User: How does this minibinder sit on its target, an N-6 DNA methylase from Pseudomonadota?

Target: MTPQVTPLANKALALIEQARYRMGTSAFVEAFIDQWAYLQTGLYPAANTIPDELQPVAIELSHVLSAAMKQDPTSDVLGYVLSMSGFHKKGTNYFPTPPEVGRLLSQLVGAAPAAELYEPCCGSGINAIQWMENLLETQGTEAVGHASIYLEDIDRLMVKCCMLQLFHYFEARNVSPKMLSIVGIDTLSRRPTGIGYYAQQRTATSVAA

Starting design: MKYTKEEIEEVKKEFLEKNKDKPVFVQLDGGLAFGNPKEVLESLSDEEAERFVDAYLEAKKKEEKGWKI

Computed backbone of the complex, before any changes:
């Protein structure tokens, strides 16, 4: 539930609604996420153009959504906005790891520093965020700093949404995992869809070859 | 080299001031590097530092258009 982000989430929805008659809310959100993910990472230039008249709307939407995710980084603001904009991500045959199972896994590893998460069909990344939040609450920042996180989704839009929301979570909590992989792949067939975000923690003693 | 060492260091200094006290993500070949901004920037090879400057200047142009980066 997201009651604490209602004003910013409603503003985001109102901005998206302004695109309805020019291109449709779903097409606008897809183009917006494509462009925003590209601006954040320099990867995968957007395939669809946002018309000039909607550029101010997209620009404001990026600020509103970023503020919403920073204000409440664990409530799945982006997932909520997507669902309200006509994106019905089917629940897949792959359920995200429930937070209780993630906690059990970290308890089975003990105080060991190398927690790992694998989540097929990650969607907006909310389950990974909840897993990390539990790890942070129970074992602290250093434990998150040693975690390796491997996420997959067949939907290229979901992969980009997951990346955007996770990076806002990392900033809001001032944490970074040891490794993060978010890849577009059909989990059953293992056929890649052609995008992926890979991040590795670096320290001053790290040297690229 | 596309940039002088002085230009690279100026961009690094600007980046550190914008991002002090928070984790950062830096474009590299094959992925992103993240962590403490000073540590990440100190870990970059010369080739990676030029790619970082390219990415930073491109992002700066987009920020000048008003997008939240």
């Amino acid at each position: 539930m997201t009651p604490q982000v209602t004003p910013l989430a409603n503003k985001a929805l109102a901005l998206i609604e302004q695109a309805r008659y020019r291109m449709g809310t779903s097409a606008f959100v897809e183009a917006f996420i494509d462009q925003w993910a590209y601006l954040q990472t320099g990867l995968y230039p957007a395939a669809n153009t946002i018309p000039d008249e909607l550029q101010p709307v997209a620009i404001e939407l990026s600020h509103v959504l970023s503020a919403a995710m920073k204000q409440d980084p664990t409530s799945d603001v982006l997932g909520y906005v997507l669902s309200m904009s006509g994106f019905h991500k089917k629940g897949t045959n792959y359920f995200p790891t429930p937070p209780e199972v993630g906690r059990l896994l970290s308890q089975l590893v003990g105080a060991a520093p190398a927690a790992e998460l694998y989540e097929p069909c990650c969607g907006s990344g909310i389950n990974a965020i909840q897993w990390m939040e539990n790890l942070l609450e129970t074992q602290g920042t250093e434990a998150v700093g040693h975690a390796s996180i491997y996420l997959e989704d067949i939907d290229r839009l979901m992969v980009k949404c997951c990346m955007l929301q996770l990076f806002h979570y990392f900033e809001a909590r001032n944490v970074s995992p040891k490794m993060l992989s978010i890849v577009g792949i059909d989990t059953l067939s293992r056929r890649p869809t052609g995008i992926g975000y890979y991040a590795q923690q670096r320290t001053a003693t790290s040297v690229a070859a | 080299m596309k940039y002088t060492k002085e230009e690279i260091e100026e961009v690094k200094k600007e980046f550190l001031e914008k991002n002090k006290d928070k984790p950062v993500f830096v474009q590299l070949d094959g992925g992103l590097a993240f962590g403490n901004p000073k540590e990440v920037l100190e870990s970059l090879s010369d080739e990676e530092a030029e790619r970082f400057v390219d990415a930073y200047l491109e992002a700066k142009k987009k920020e000048e258009k008003g997008w939240k980066i």

Expert: All structures and binding changes here come from computation, not experiment. The binder's second strand pairs with the target's backbone at Tyr198, Gln200 and Arg202, while its first strand lies against the target's helical Phe167. Its tail reaches another group of target helices around Trp36, Leu39 and Ser62. This design is the first template.

User: Binder Ser43, in the second helix, touches and hydrogen-bonds to the target's Arg202. What does Ser43→Glu do?

Expert: The variant is a poorer predicted binder. Glutamate could in principle pair with arginine, but no reliable pose emerges, so contacts cannot explain the result.

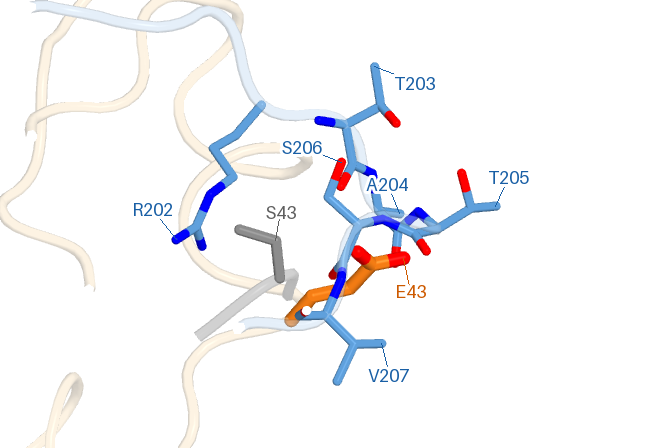
Ser43→Glu laid onto the template's pose near target residues Arg202 to Val207, with the old side chain gray, the new one orange and the target blue. In every panel, a dashed line is a polar contact in that particular model; the text follows the consensus of the predictions, so the two can differ.

User: And Phe34→Ile? This second-strand residue touches the target's Ser176, Pro177, Leu180, Ala199 and Gln200.

Expert: Predicted affinity rises, and this becomes the template. Ile34 keeps the backbone pairing and trades Pro177 and Leu180 for Gln201, while the binder's first strand gains contacts with the target's Gln40 and Thr41. A smaller, beta-branched side chain suits a strand and may let both strands settle closer.

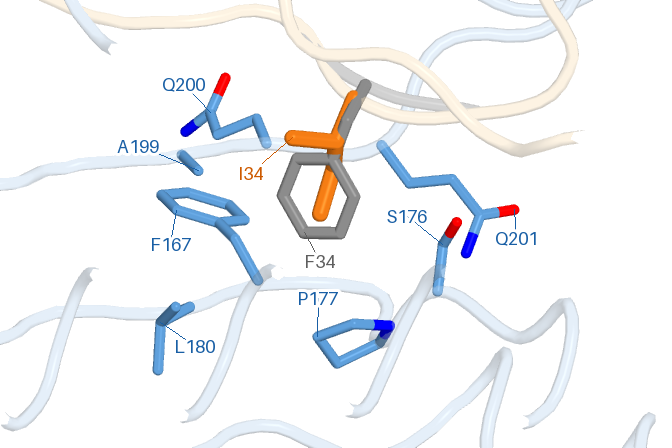
Phe34→Ile beside the target's Phe167, Ser176, Pro177, Leu180 and Ala199.

User: Binder Leu28, in the loop between the strands, only grazes the target's Arg202. What about Leu28→Val?

Expert: It gives a better predicted binder and is carried forward. Val28 rests against Arg202, and binder Gln27 and Leu32 now reach the target's Leu43. The shorter side chain probably lets the loop fit more snugly.

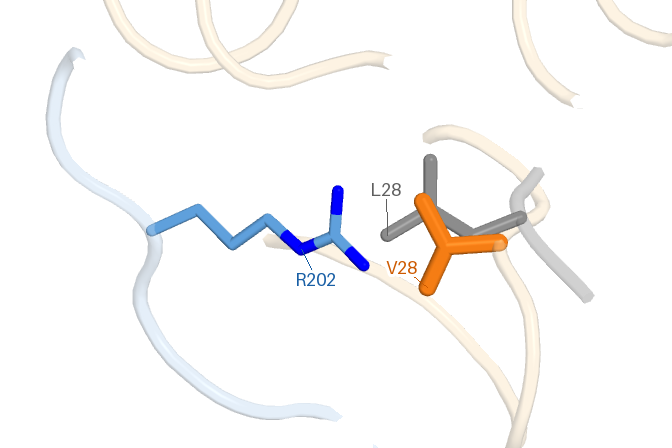
Leu28→Val beside the target's Arg202.

User: Next is Leu32→Tyr. On the second strand, the leucine touches the target's Thr41, Leu43, Phe167 and Ala199.

Expert: Predicted affinity falls sharply. Tyr32 keeps the strand pairing and hydrogen-bonds to Thr41's backbone, but loses Phe167, and binder Gln27 leaves the target's Leu43. The ring may be too bulky here.

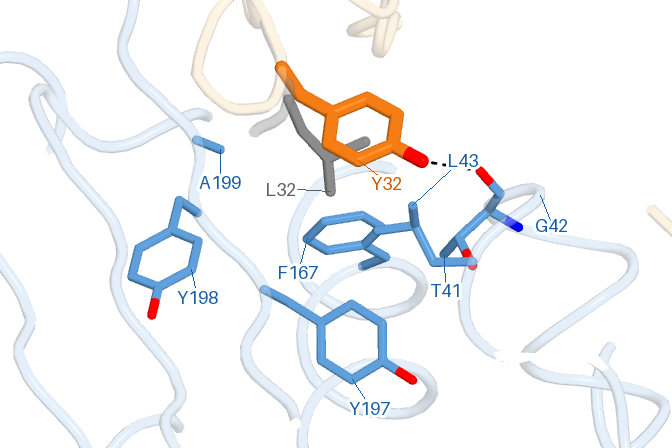
Leu32→Tyr among the target's Thr41, Leu43, Phe167 and Ala199.

User: Binder Gln27, on the first strand, hydrogen-bonds to the target's backbone at Thr41 and Gly42 and touches Gly42 and Leu43. How does Gln27→Leu fare?

Expert: Predicted affinity holds level, so the template keeps glutamine. Leu27 retains only the Leu43 contact, suggesting that those hydrogen bonds add little or that nonpolar contact replaces them.

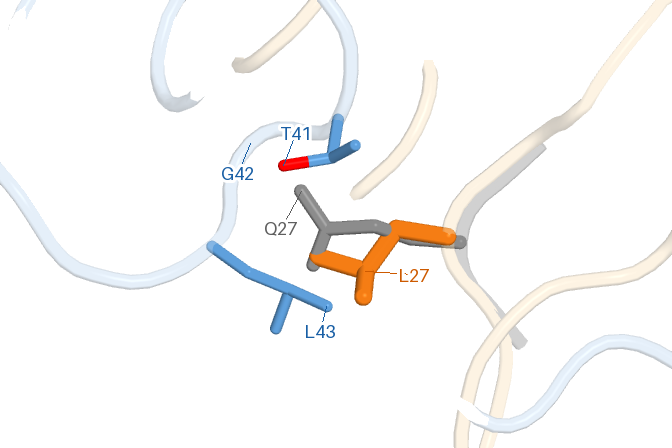
Gln27→Leu beside the target's Thr41, Gly42 and Leu43.

User: What about Ala33→Leu, where the second strand meets the target's Arg202?

Expert: This is a poorer predicted binder. Leu33 still touches Arg202, but binder Val28 no longer does, and binder Gln27 and Leu32 lose the target's Leu43. The added bulk seems to displace its neighbors.

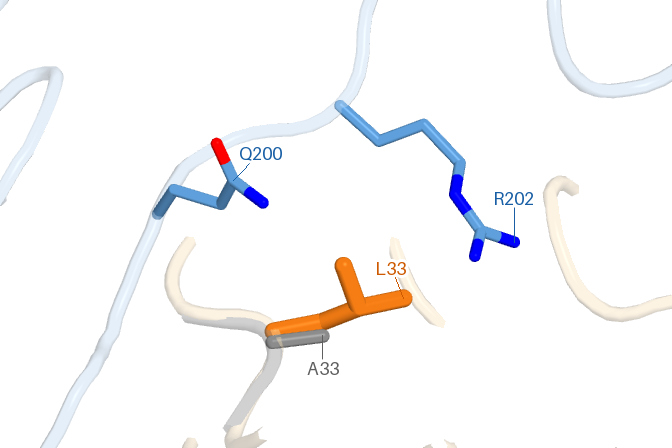
Ala33→Leu beside the target's Gln200 and Arg202.

User: In the binder's tail, Trp67 touches the target's Phe32, Gln35, Trp36, Leu39, Ile50, Ala58, Ile59 and Ser62. What happens with Trp67→Asp?

Expert: Predicted affinity falls a long way. Asp67 finds no lasting contact, and nearby binder residues let go of the target's Leu39 and His63. A small, charged group is ill suited to this largely hydrophobic pocket, where tryptophan probably anchors the tail.

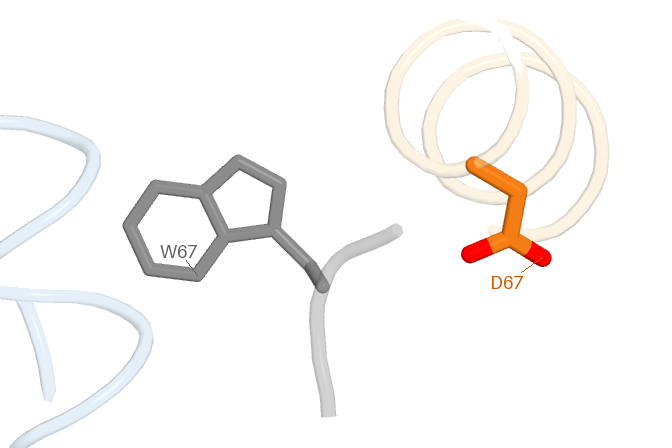
Trp67→Asp, with the template laid onto the variant's pose.

User: Binder Glu48, in the third helix, forms a salt bridge with the target's Arg202. And Glu48→Tyr?

Expert: The result is a poorer predicted binder. Tyr48 has no persistent partner, and binder Ser43 also loses Arg202. The negative charge likely helps hold that arginine in place.

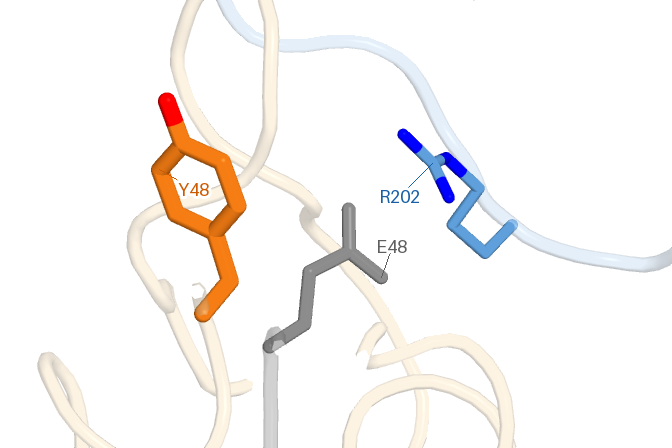
Glu48→Tyr with the target's Arg202.

User: Back at binder Leu32, among the target's Thr41, Leu43, Phe167 and Ala199, what does Leu32→Phe do?

Expert: Predicted affinity falls, though less than with tyrosine. The pairing survives, but the Phe167 contact goes, and binder Gln27 again leaves the target's Leu43. Both rings therefore seem to fit less well than leucine, with the hydroxyl perhaps adding to the cost.

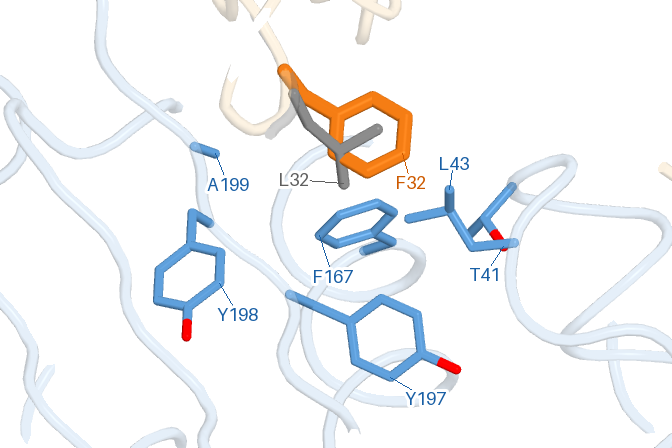
Leu32→Phe among the target's Thr41, Leu43, Phe167 and Ala199.

User: And Gln27→Tyr, replacing those contacts with the target's Thr41, Gly42 and Leu43?

Expert: That makes a much poorer predicted binder. Tyr27 touches only Leu43, but so did leucine without penalty, so the lost hydrogen bonds alone do not explain it. The large ring may be hard to accommodate.

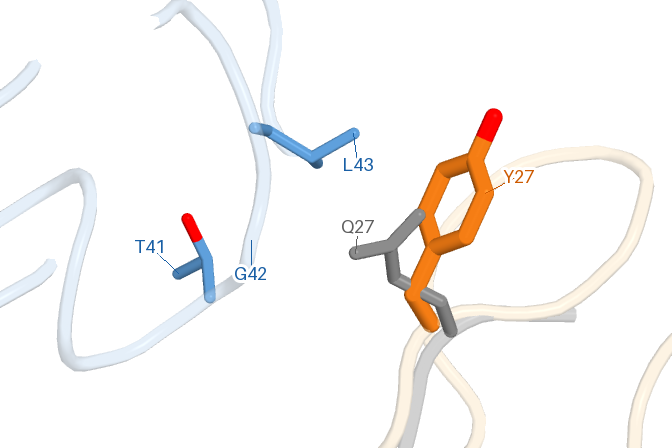
Gln27→Tyr beside the target's Thr41, Gly42 and Leu43.

User: Binder Phe25, on the first strand, now lies against the target's Phe167 and Phe170. What about Phe25→Leu?

Expert: Predicted affinity rises, making this the new template. Leu25 keeps Phe167 and exchanges Phe170 for Met163, while binder Ile34 gains a Phe167 contact and Leu32 loses one. A smaller aliphatic side chain may nest better against this hydrophobic helix face.

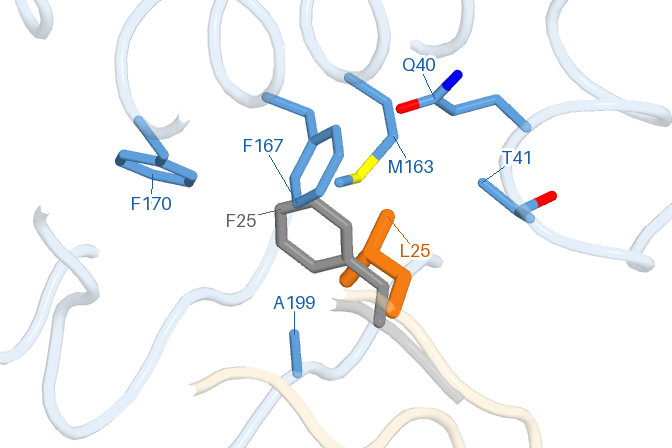
Phe25→Leu beside the target's Met163, Phe167 and Phe170.

User: Binder Asp21, in a loop, makes a backbone hydrogen bond to the target's Asn174. Does Asp21→Asn matter?

Expert: Predicted affinity is essentially unchanged, and aspartate stays. Asn21 makes the same bond, which presumably needs no particular side-chain charge.

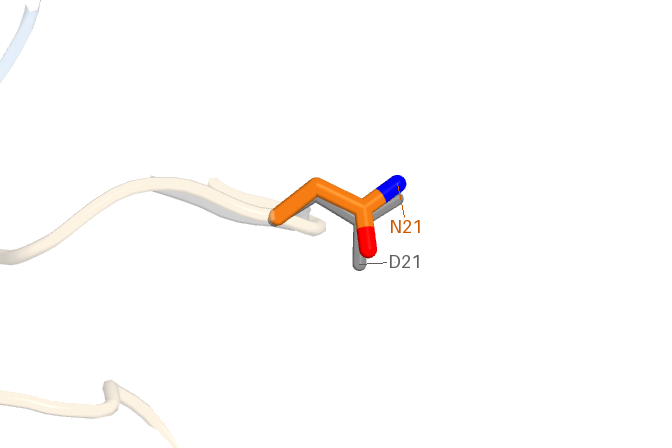
Close-up of Asp21→Asn.

User: Binder Gln27 now touches the target's Gly42 and Leu43 and hydrogen-bonds to Gly42's backbone. What about Gln27→Pro?

Expert: It is about as good a predicted binder, and the template stands. Pro27 merely brushes the target's Thr41 and Leu43, suggesting that this position contributes little directly.

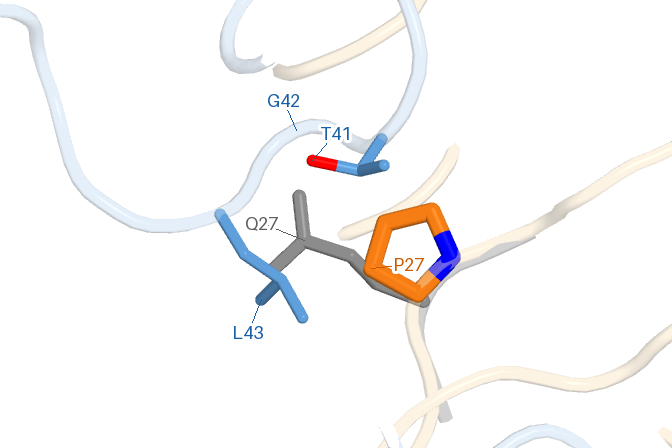
Gln27→Pro beside the target's Thr41, Gly42 and Leu43.

User: The binder's last residue touches the target's Leu39. How does Ile69→Leu do?

Expert: Predicted affinity hardly moves, so isoleucine remains. Leu69 makes the same contact, and a chain end probably has room for either shape.

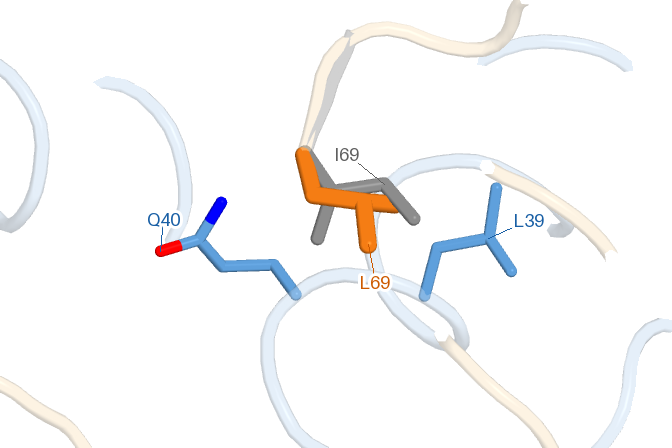
Ile69→Leu beside the target's Leu39 and Gln40.

User: And Val28→Gln, where the valine rests on the target's Arg202?

Expert: Predicted affinity falls, even though Gln28 hydrogen-bonds to Arg202. That bond must compete with water and may be worth less than valine's compact fit. Leucine, also longer, likewise trailed valine.

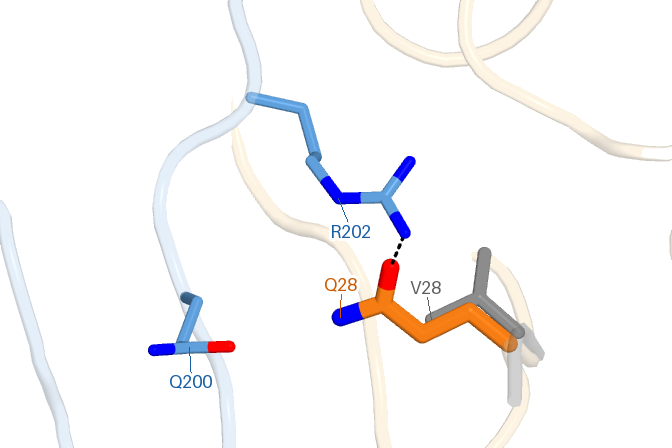
Val28→Gln beside the target's Gln200 and Arg202.

User: What about Gln27→Ile, again at the contact with the target's Gly42 and Leu43?

Expert: It makes no real difference to predicted affinity and is not adopted. Ile27 keeps only the Leu43 contact. Like leucine and proline, it suggests a position that tolerates moderately sized side chains.

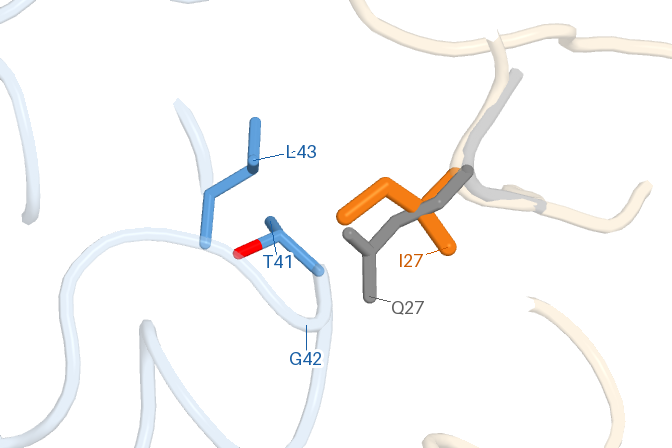
Gln27→Ile beside the target's Thr41, Gly42 and Leu43.

User: Which design is best overall?

Expert: The template carrying Phe25→Leu + Leu28→Val + Phe34→Ile. It is a far better predicted binder than the start, and its interface is modelled with confidence.

Final design: MKYTKEEIEEVKKEFLEKNKDKPVLVQVDGGLAIGNPKEVLESLSDEEAERFVDAYLEAKKKEEKGWKI

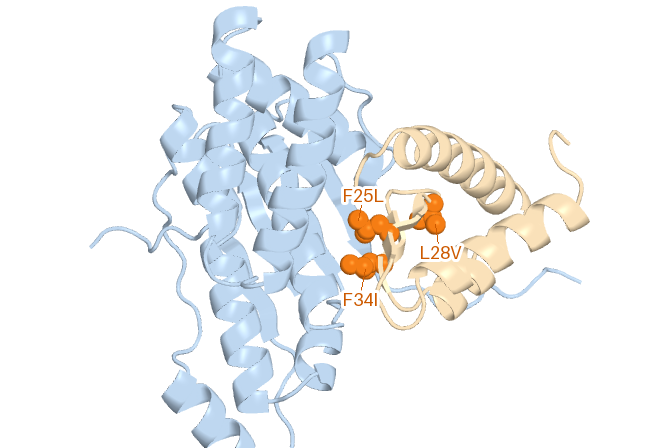
The final complex, with the target pale blue, the binder pale orange and the changed side chains as orange spheres.

User: So what does this target want from a binder?

Expert: The predictions favor a strand paired with the target's Tyr198 and Gln200, with aliphatic side chains on and beside it. That means leucine at binder position 25 against the target's Met163 and Phe167, leucine at 32 against Thr41, Leu43 and Ala199, and isoleucine at 34 against Phe167, Phe170 and Ala199. Around the target's Arg202, they favor compact Val28, Ala33 and Ser43 on the binder, with Glu48 supplying a salt bridge. Binder Trp67 fills the separate hydrophobic pocket by the target's Trp36.

Binder positions 21, 27 and 69 allow some variation. The predictions argue against aromatic rings at 25, 32 and 34, tyrosine at 27 or 48, longer side chains at 28 and 33, glutamate at 43 and aspartate at 67. Around the strands, a close fit appears to matter more than added bulk or an extra hydrogen bond.